Antibody recognition of a plant helical-domain protein: a worked series of interface swaps

The target was a bifunctional inhibitor/plant lipid transfer protein/seed storage helical domain-containing protein from Amborella trichopoda, and the binder was an antibody Fv, made of one heavy and one light variable domain.

Target sequence: MAKNVVLFFTLIVLGSSIAQQTPQCQEMQREEMVRDLTPCLSYLTADVNSPDTLCCSGVQNVNAGANSRDMRQSICVCLKEVANGILNLKDDRAAALPGLCGVKLNIPISKSTDCTK

Starting heavy and light chains: VH: QVQLVQSGAEVKKPGASVKVSCKASGYSIRYYPISWVRQAPGQGIEWMGWINDEDGETNYAQKVQGRVTMTTDRSTSTAYMDLRSLRSDDTAVYYCARGRALLLPDEPENSSMDVWGQGTTVTVSS VL: DVVMTQSPLSLPVTLGQPASISCRSSQSLLHSNGKNYLNWFQQRPGQSPRRLIYKASNRSSGVPDRFSGSGSGTDFTLKISRVEAEDVGFYYCMQSVEDSATFGGGTKVEIK

A model of the two together, with the target as the first chain:
């Protein structure tokens, strides 16, 4: 007679979830960030020389959401994703943008940021 | 606020053309493709195509290929849909809708449609 | 073209009761980026369509939380947890995984 003691081993453990331990950009955050920062594309790609009022309103909205450590980490991931999606992004403009809009956003708009700190 | 405002209703005879406009305010059309759809009376929604203002690329539904031209005018932030050789079955409400943000190049062109125009009724009758 | 099939075509509901609308696609809506490009739209009488749900399960800004979307691959559902009078109208699913978007045939929601 077969003894099926082996079937109770550990095959289930694989399913759950390690993804929750790293900061992630959620779909709603991504959609909001794209809406907020799309007006900044002309400045960020050097099509215009300064951000306009719609761009700066968007930067202020992103900053307003950065109000806890968890939110800053997820916003950091979102900004990294957005930066990687911008064709011809000017890195110096991305660094300057928060200051030009009068906000202190301690999260860089950068393709390479470490978002775990 | 972001808004798409379309031109007014049109009455046309078979064989004529119609050009519907869609003016975007609150954002620049260079950063979002514009999709066009239509809805015949009492019918569902049919996609007609999209235009990307940045590079002028278009994609048209096979059903209207050869009869439709989509254009943009960046200086007025306006998209246009020109449908030629009209038939009675082109009678519909025509809508424009905002497409994918170009900020998200990995997303499909039609993936957003988050903002819609109010619709333009085109009636084709003899 | 991807064929989108909605059911039911007509959905009479009692105020305050749940409603459920099914949408099936002729091929998977799972994009190579791992996301399902299925959208739900509401069209109230005399109005243009309004996006309710994007990427299968994400509510658009301003959409009440009584609306929810679920599903993956080829089989998707829109639920209204408690129907209100303002929910009367047509509901459409749309795939946007391909360069040609296609819509379902619509579901008419009405109060009985």
């Amino acid at each position: 007679m077969a003894k099926n003691v082996v079937l109770f081993f550990t095959l289930i453990v694989l399913g759950s979830s390690i993804a929750q331990q790293t900061p992630q950009c959620q779909e709603m955050q991504r959609e909001e960030m794209v809406r907020d920062l799309t007006p900044c594309l002309s400045y960020l790609t050097a099509d215009v020389n300064s951000p306009d009022t719609l761009c700066c309103s968007g930067v202020q909205n992103v900053n307003a959401g950065a109000n806890s450590r968890d939110m800053r980490q997820s916003i950091c991931v979102c900004l990294k994703e957005v930066a990687n999606g911008i064709l011809n992004l000017k890195d110096d403009r991305a660094a300057a943008l928060p200051g030009l809009c009068g906000v202190k956003l301690n999260i860089p708009i950068s393709k390479s940021t470490d978002c775990t700190k | 606020q972001v808004q798409l405002v379309q031109s007014g209703a049109e009455v046309k005879k078979p064989g004529a053309s119609v050009k519907v406009s869609c003016k975007a305010s609150g954002y620049s059309i260079r950063y979002y493709p514009i999709s066009w759809v239509r809805q015949a009376p009492g019918q569902g929604i049919e996609w007609m195509g999209w235009i990307n203002d940045e590079d002028g690329e278009t994609n048209y539904a096979q059903k209207v290929q050869g009869r439709v031209t989509m254009t943009t005018d960046r200086s007025t932030s306006t998209a246009y849909m020109d449908l030629r050789s009209l038939r009675s079955d082109d009678t519909a409400v025509y809508y424009c809708a905002r497409g994918r943000a170009l900020l998200l190049p990995d997303e499909p062109e039609n993936s957003s449609m988050d903002v819609w125009g109010q619709g333009t009724t085109v009636t084709v009758s003899s | 073209d991807v064929v989108m099939t909605q059911s039911p075509l007509s959905l009479p509901v009692t105020l305050g009761q749940p409603a459920s609308i099914s949408c099936r696609s002729s091929q998977s809506l799972l994009h190579s980026n791992g996301k399902n490009y299925l959208n739900w739209f509401q069209q109230r009488p005399g109005q243009s369509p309004r996006r309710l749900i994007y990427k299968a399960s994400n509510r658009s800004s301003g959409v009440p939380d009584r609306f929810s979307g679920s599903g993956s691959g080829t089989d998707f559902t829109l639920k209204i947890s408690r129907v209100e009078a303002e929910d009367v109208g047509f509901y459409y699913c749309m795939q946007s995984v391909e360069d040609s978007a296609t819509f379902g045939g619509g579901t008419k929601v009405e109060i009985k």

Residues were numbered sequentially along each chain as shown, not by an antibody numbering scheme. The structures and the changes in binding described here were both computed by a structure prediction model; none of them was measured.

The site on the target was mostly helical and had two characters. One part was nonpolar, with Val34, Leu41, Val82 and Ile86 of the target close together and Gly85 beside them. The other was charged, with the target's Glu27, Arg30 and Glu31 near one another. In the starting model the heavy chain covered the nonpolar part, mainly through Leu103 and Leu104 of CDR-H3, while Tyr31 of CDR-H1 reached the target's Thr38, Leu41 and Ser42. The light chain covered the charged part: Lys35 and Lys55 each formed a salt bridge with Glu27, Arg51 formed one with Glu31, and Tyr54 hydrogen-bonded to Glu31. This starting design was the first baseline.

The first variant was heavy Pro105→Leu with light Lys35→His. Heavy Pro105, in CDR-H3, rested against the target's Gly85. Light Lys35, in CDR-L1, paired with Glu27 but also sat near the like-charged Arg30. Once this variant was adopted, the binder was predicted to bind the target much more loosely, so the baseline stayed as it was. The model gave no dependable placement for either new side chain. A likely factor was charge, since histidine is mostly neutral at ordinary pH and would be a weaker partner for Glu27 than lysine.

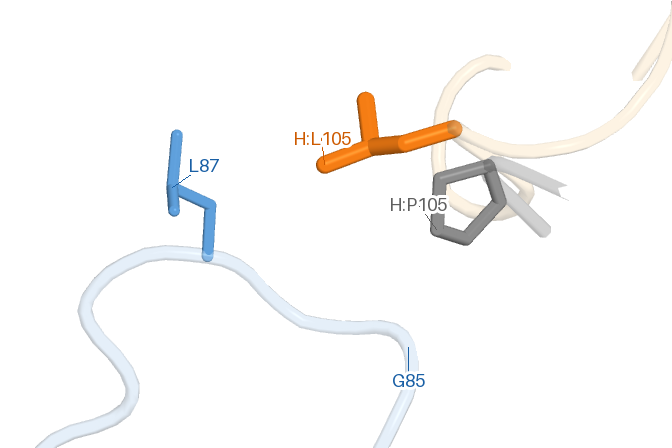
Close-up of heavy Pro105→Leu near target Gly85 and Leu87, with the old side chain in gray, the new one in orange and the target's residues in blue. The close-ups each come from a single predicted structure, whose polar contacts are dashed; the discussion ignores those that don't recur across predictions.

The next variant changed two neighbors in CDR-L2, light Lys55→Gly/Asn58→His. Lys55 made a salt bridge with the target's Glu27, and Asn58 lay against the same glutamate. Introducing these swaps into the binder sharply decreased its predicted affinity for the target, and the baseline was kept. The new contacts could not be read with any confidence. Glycine has no side chain with which to replace the lysine's charge, which probably contributed, though the effect of His58 could not be separated.

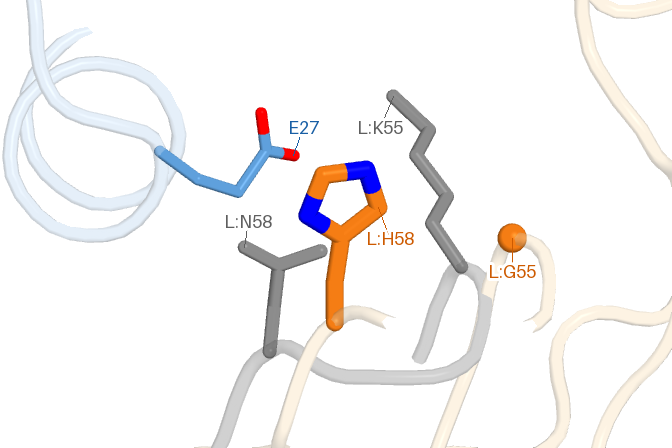
Close-up of light Lys55→Gly and Asn58→His near target Glu27.

A triple variant followed on the heavy chain, Tyr31→Lys/Leu103→Trp/Leu104→Asn. Tyr31 packed on the target's Thr38, Leu41 and Ser42, and its side chain hydrogen-bonded to the backbone of Ser42. Leu103 lay among Val34, Leu41, Val82 and Ile86, and Leu104 touched Val34. The three swaps together appeared to impair predicted binding to the target severely, and the baseline did not change. No trustworthy arrangement emerged for the new residues. One plausible reason was that asparagine put a polar group where leucine had met a nonpolar surface, but three swaps at once left the blame unassigned.

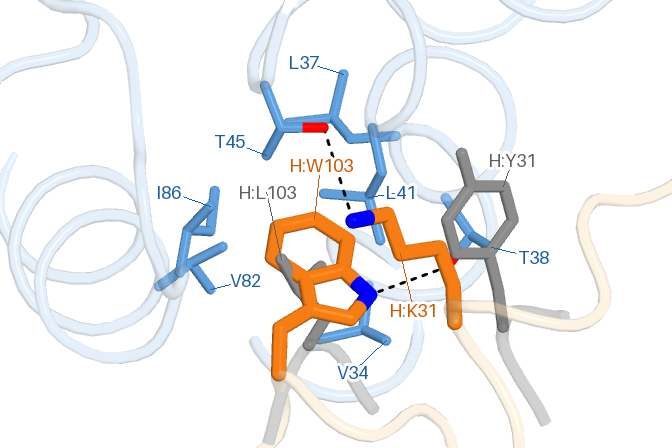
Close-up of heavy Tyr31→Lys and Leu103→Trp near target Val34, Leu37, Thr38, Leu41, Thr45, Val82 and Ile86.

Position 103 came up again in heavy Leu103→Ser with light Lys35→Glu. The leucine still filled the nonpolar patch, and the lysine still paired with the target's Glu27. Once this variant was adopted, the binder was expected to bind the target far more loosely, and the baseline was retained. Neither replacement could be placed reliably. The light-chain swap reversed a charge, so Glu35 would probably have repelled Glu27 where lysine had attracted it. Serine, small and polar, may also have cost something.

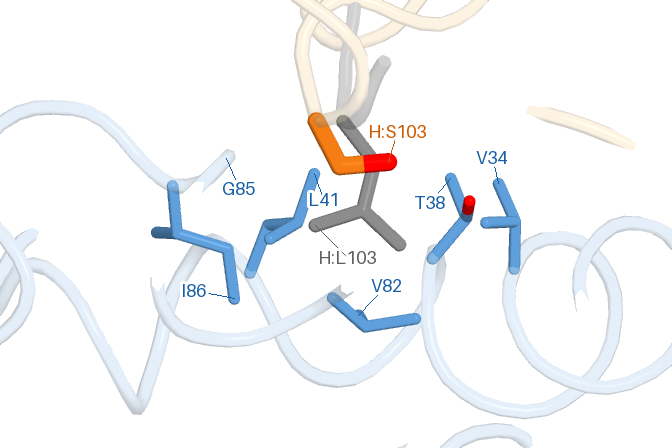
Close-up of heavy Leu103→Ser near target Val34, Thr38, Leu41, Val82, Gly85 and Ile86.

The following variant was heavy Tyr32→Arg/Leu103→Arg. Tyr32, in CDR-H1, packed on the target's Thr38, and Leu103 held its place in the nonpolar patch. Introducing the two arginines into the binder greatly decreased its predicted affinity for the target, so neither was carried forward. The interface could not be modelled with confidence. A charged side chain at 103 would likely have been a poor match for Val34, Leu41, Val82 and Ile86.

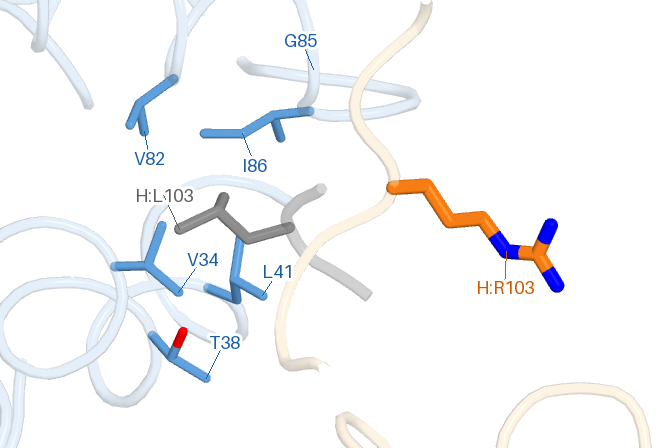
Close-up of heavy Leu103→Arg, laid onto the earlier design's pose, near target Val34, Thr38, Leu41, Val82, Gly85 and Ile86.

Lysine was then placed at the same position, in heavy Leu103→Lys with light Tyr54→Lys. Light Tyr54, a framework residue, packed on the target's Glu31 and hydrogen-bonded to it. The pair of swaps appeared to impair predicted binding to the target badly, and the baseline stood. Again the new contacts were too uncertain to describe. The simplest inference was the one drawn for arginine, that a charge suited the nonpolar patch poorly; the contribution of Lys54 remained unknown.

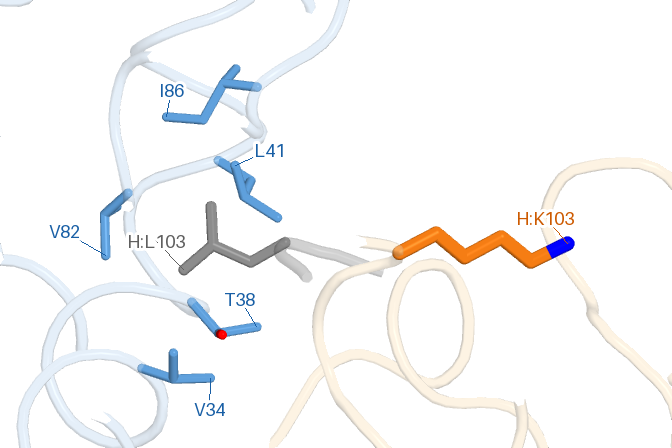
Close-up of heavy Leu103→Lys, laid onto the earlier design's pose, near target Val34, Thr38, Leu41, Val82 and Ile86.

Next came heavy Leu102→Arg with light Lys35→Arg. Heavy Leu102, in CDR-H3, made only slight contact with the target's Gly85, while light Lys35 kept its salt bridge with Glu27. Once this variant was adopted, the binder was predicted to bind the target more tightly, and both swaps passed into the new baseline. Heavy Arg102 now packed on Leu41 of the target. Light Arg35 kept every contact of the lysine, including the nearby like charge of Arg30. Heavy Tyr31 gave up Ser42 and gained Pro39. The light-chain swap preserved the positive charge facing Glu27, which may be why it was tolerated, but the gain could not be assigned to either swap.

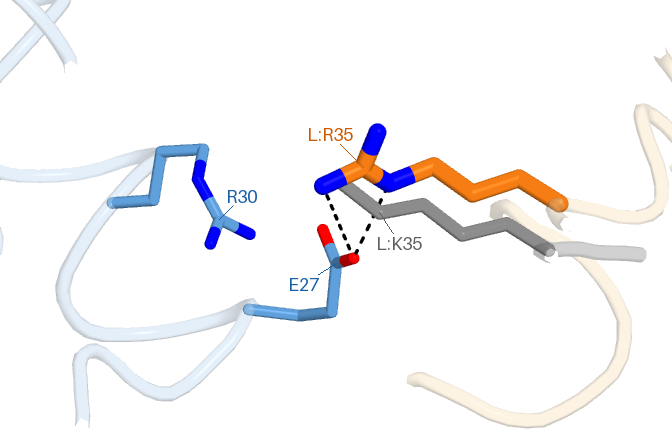
Close-up of light Lys35→Arg near target Glu27 and Arg30.

From that baseline, heavy Gly26→Tyr was combined with light Tyr54→His. Gly26, in CDR-H1, grazed the target's Leu54, and light Tyr54 still packed on and hydrogen-bonded to Glu31. Introducing this pair into the binder markedly decreased its predicted affinity for the target, and the baseline was unchanged. No firm pose was available for either residue. Replacing a glycine with a bulky tyrosine may have crowded the edge of the interface, though His54 could equally have been responsible.

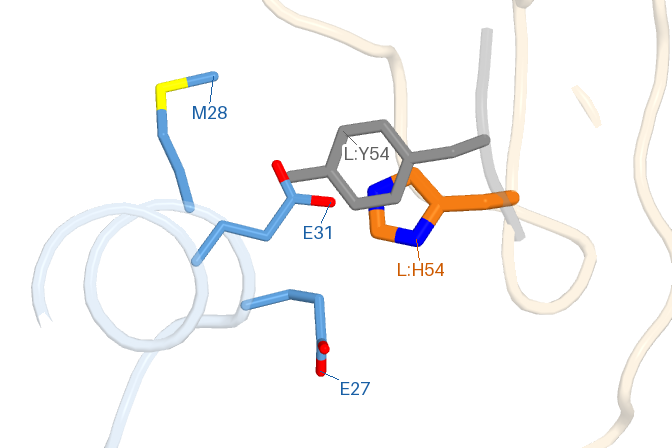
Close-up of light Tyr54→His near target Glu27, Met28 and Glu31.

The same light-chain position was changed again in heavy Arg100→Met with light Tyr54→Phe. Arg100, in CDR-H3, had no steady contact with the target, and Tyr54 had its packing and hydrogen bond with Glu31. The two swaps appeared to improve predicted binding to the target by a large margin, and both joined the baseline. Phe54 packed on the target's Glu27 and Met28 instead of Glu31, and heavy Met100 lightly touched Glu31 and Val34. Around them, heavy Tyr32 now packed on Arg35, Ala101 on Thr38 and Leu104 on Val82, while Leu103 lost Val82. Without its hydroxyl, the ring was less polar and may have suited Met28 better, but Met100 could also have helped.

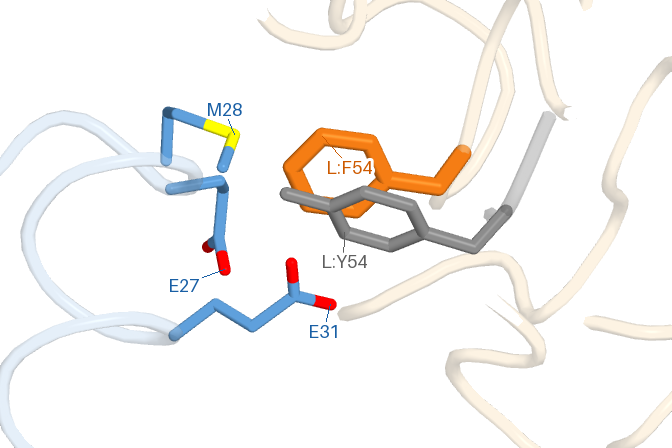
Close-up of light Tyr54→Phe near target Glu27, Met28 and Glu31.

The variant after that touched two residues away from the interface, heavy Glu109→Pro in CDR-H3 and light Glu98→Gln in CDR-L3. Neither glutamate had a steady contact with the target. Once this variant was adopted, the binder was predicted to bind the target about as before, so the baseline was not replaced. The new proline and glutamine made no steady contacts either, which fits the flat result.

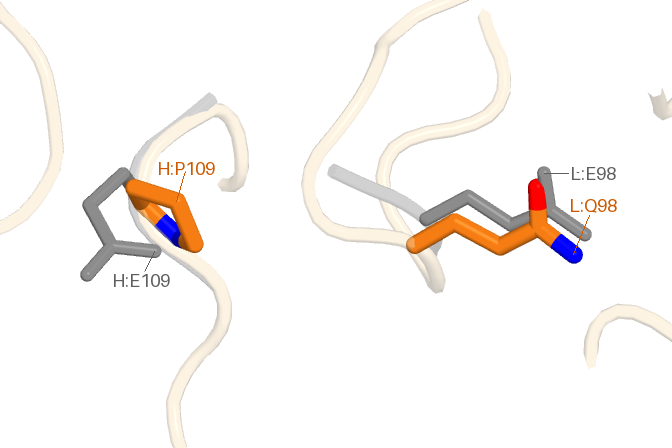
Close-up of heavy Glu109→Pro and light Glu98→Gln, with no target residue close enough to be drawn.

Two CDR-H3 swaps followed, heavy Leu104→Ile/Asp114→Trp. Leu104 now packed on the target's Val34, Val82, Gly85 and Ile86. Asp114 formed a salt bridge with Arg35, although it also lay near the like-charged Glu31. Introducing these swaps into the binder strongly decreased its predicted affinity for the target, and the baseline was kept. Here the contacts could be read, in a shifted pose. Ile104 met Arg30 and Val34 but no longer Val82, Gly85 or Ile86, and Trp114 only skimmed Met28, Glu31 and Arg35. The salt bridge between heavy Glu107 and the target's Arg30 was lost as well. Uncharged tryptophan could not replace the aspartate's salt bridge, which was probably part of the cost.

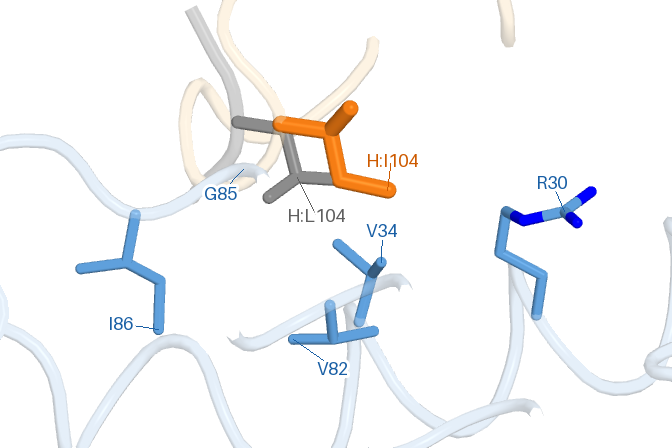
Close-up of heavy Leu104→Ile near target Arg30, Val34, Val82, Gly85 and Ile86.

A further triple variant was heavy Ile29→Leu with light Arg35→Asn/Phe54→Tyr. Ile29, in CDR-H1, had no steady target contact. Light Arg35 packed on Glu27 and Arg30 and bridged to Glu27, and Phe54 packed on Glu27 and Met28. The combination appeared to impair predicted binding to the target heavily, and the baseline remained. The modelled positions were too doubtful to interpret. Asparagine carries no charge with which to hold Glu27, a likely loss, and the return to tyrosine at 54 may have added to it.

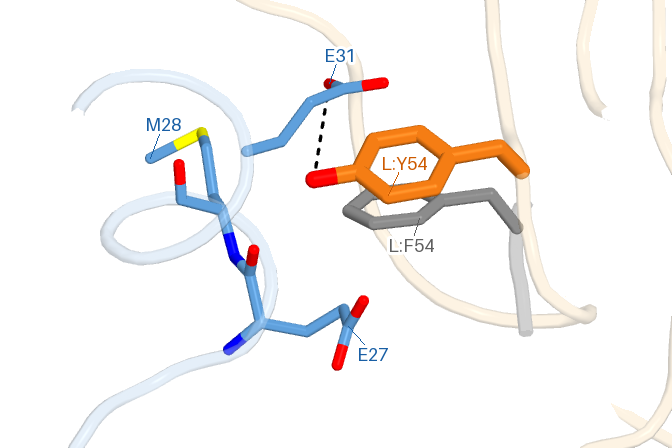
Close-up of light Phe54→Tyr near target Glu27, Met28 and Glu31.

The same two light-chain positions changed in Arg35→Asp/Phe54→His. Their contacts were those just described. Once this variant was adopted, the binder was expected to bind the target much more loosely, and the baseline was left alone. The model settled on no clear interface. Aspartate would have set a negative charge against the negative Glu27, which probably hurt.

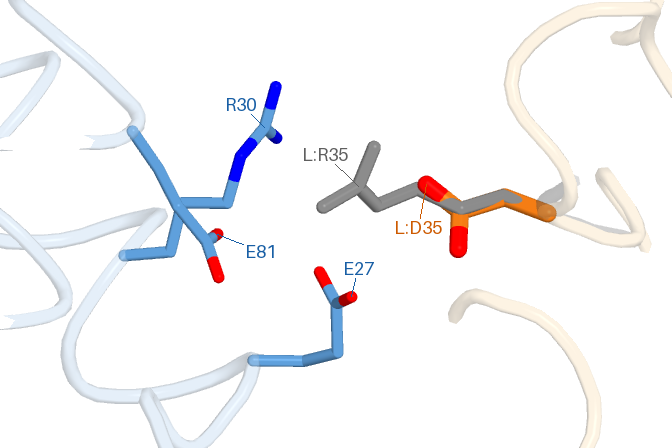
Close-up of light Arg35→Asp, laid onto the earlier design's pose, near target Glu27, Arg30 and Glu81.

Both chains changed in heavy Leu103→Pro/Glu107→Asp with light Arg35→His. Leu103 packed on the target's Val34, Leu37, Thr38, Leu41 and Ile86, heavy Glu107 bridged to Arg30, and light Arg35 bridged to Glu27. Introducing all three into the binder lowered its predicted affinity for the target severely, so none was kept. New contacts could not be assigned. Proline is smaller and more rigid than leucine and probably filled the patch less well, but the other two swaps also altered charged contacts.

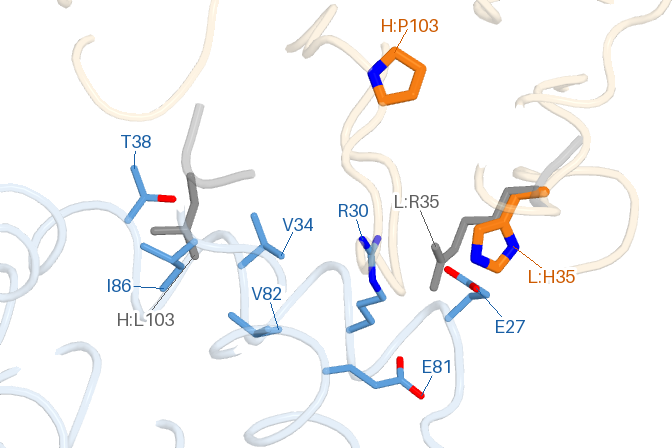
Close-up of heavy Leu103→Pro and light Arg35→His, laid onto the earlier design's pose, near target Glu27, Arg30, Val34, Thr38, Glu81, Val82 and Ile86.

Another heavy-chain triple was Tyr32→His/Asp55→Asn/Glu109→Pro. Tyr32 packed on the target's Arg35, while Asp55, in CDR-H2, and Glu109 had no steady contact. The three swaps appeared to improve predicted binding to the target, and all became part of the baseline. His32 still packed on Arg35, Ala101 now did too, and the residues at 55 and 109 remained without steady contacts. These contacts explained little of the gain. Pro109 had made no difference beside light Gln98, so it was a less likely source than the other two.

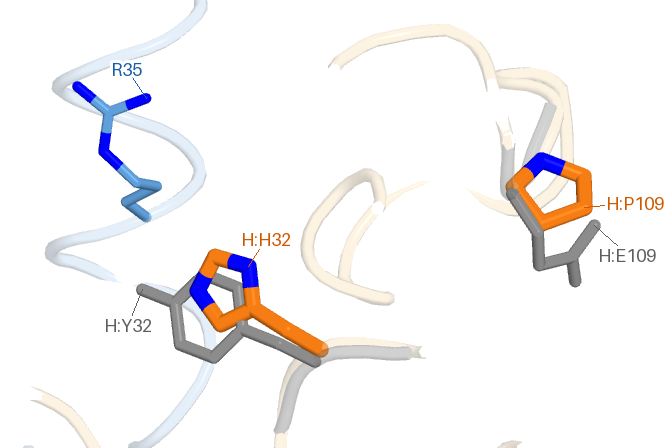
Close-up of heavy Tyr32→His and Glu109→Pro near target Arg35.

Heavy His32→Tyr then restored the earlier residue, alongside light Arg59→Met in CDR-L2. His32 packed on the target's Arg35, and light Arg59 barely reached Met28. Once this variant was adopted, the binder was predicted to bind the target more loosely, and the baseline held. Tyr32 again packed on Arg35, and Met59 met Met28 as faintly as the arginine had. The listed contacts did not explain the loss, although it agreed with a preference for histidine at 32.

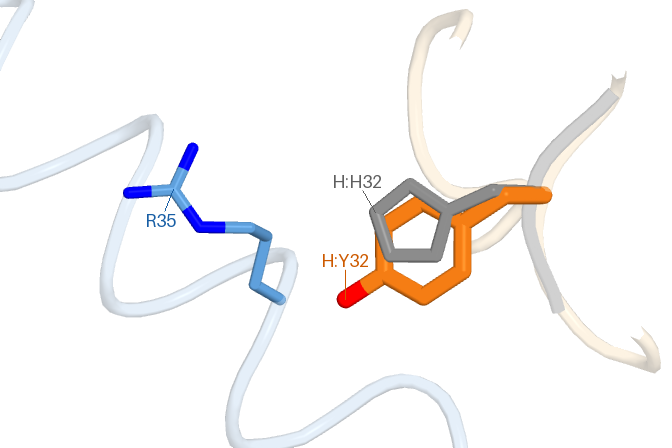
Close-up of heavy His32→Tyr near target Arg35.

The best design overall was therefore the baseline that entered that comparison. It carried heavy Tyr32→His, Asp55→Asn, Arg100→Met, Leu102→Arg and Glu109→Pro, with light Lys35→Arg and Tyr54→Phe, and its predicted binding was far stronger than that of the starting design.

Final heavy and light chains: VH: QVQLVQSGAEVKKPGASVKVSCKASGYSIRYHPISWVRQAPGQGIEWMGWINDENGETNYAQKVQGRVTMTTDRSTSTAYMDLRSLRSDDTAVYYCARGMARLLPDEPPNSSMDVWGQGTTVTVSS VL: DVVMTQSPLSLPVTLGQPASISCRSSQSLLHSNGRNYLNWFQQRPGQSPRRLIFKASNRSSGVPDRFSGSGSGTDFTLKISRVEAEDVGFYYCMQSVEDSATFGGGTKVEIK

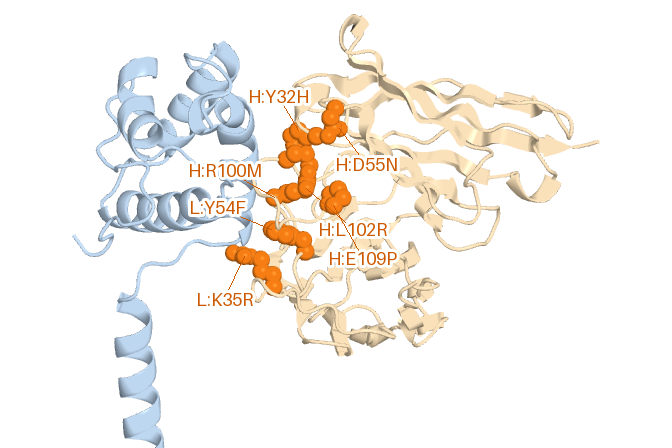
The whole final complex, with the target in pale blue, the binder in pale orange and the side chains that differ from the start as orange spheres.

What did the predictions favor in a binder for this target? At the nonpolar patch they favored leucine at heavy 103 and 104. Tryptophan, serine, arginine, lysine and proline all accompanied large predicted losses at 103, as did asparagine and isoleucine at 104, though always with other swaps present. Against the target's Glu27 they favored a positive side chain at light 35. Lysine and arginine both served there, whereas histidine, asparagine, aspartate and glutamate appeared only in much weaker variants. Light Lys55 seemed worth keeping for the same reason, on the evidence of one paired variant.

At light 54, phenylalanine against Met28 and Glu27 was favored over tyrosine, histidine and lysine, again with companion swaps each time. Heavy Asp114 and Glu107, which bridged to the target's Arg35 and Arg30 in the final model, were best left acidic and unshortened until tested alone. Histidine at heavy 32 looked preferable to tyrosine, for reasons the contacts did not show. The main things to avoid were charged or polar groups in the nonpolar patch and negative charge facing Glu27. Positions without steady contacts, such as heavy 109, offered more freedom, but little predicted gain could be traced to them.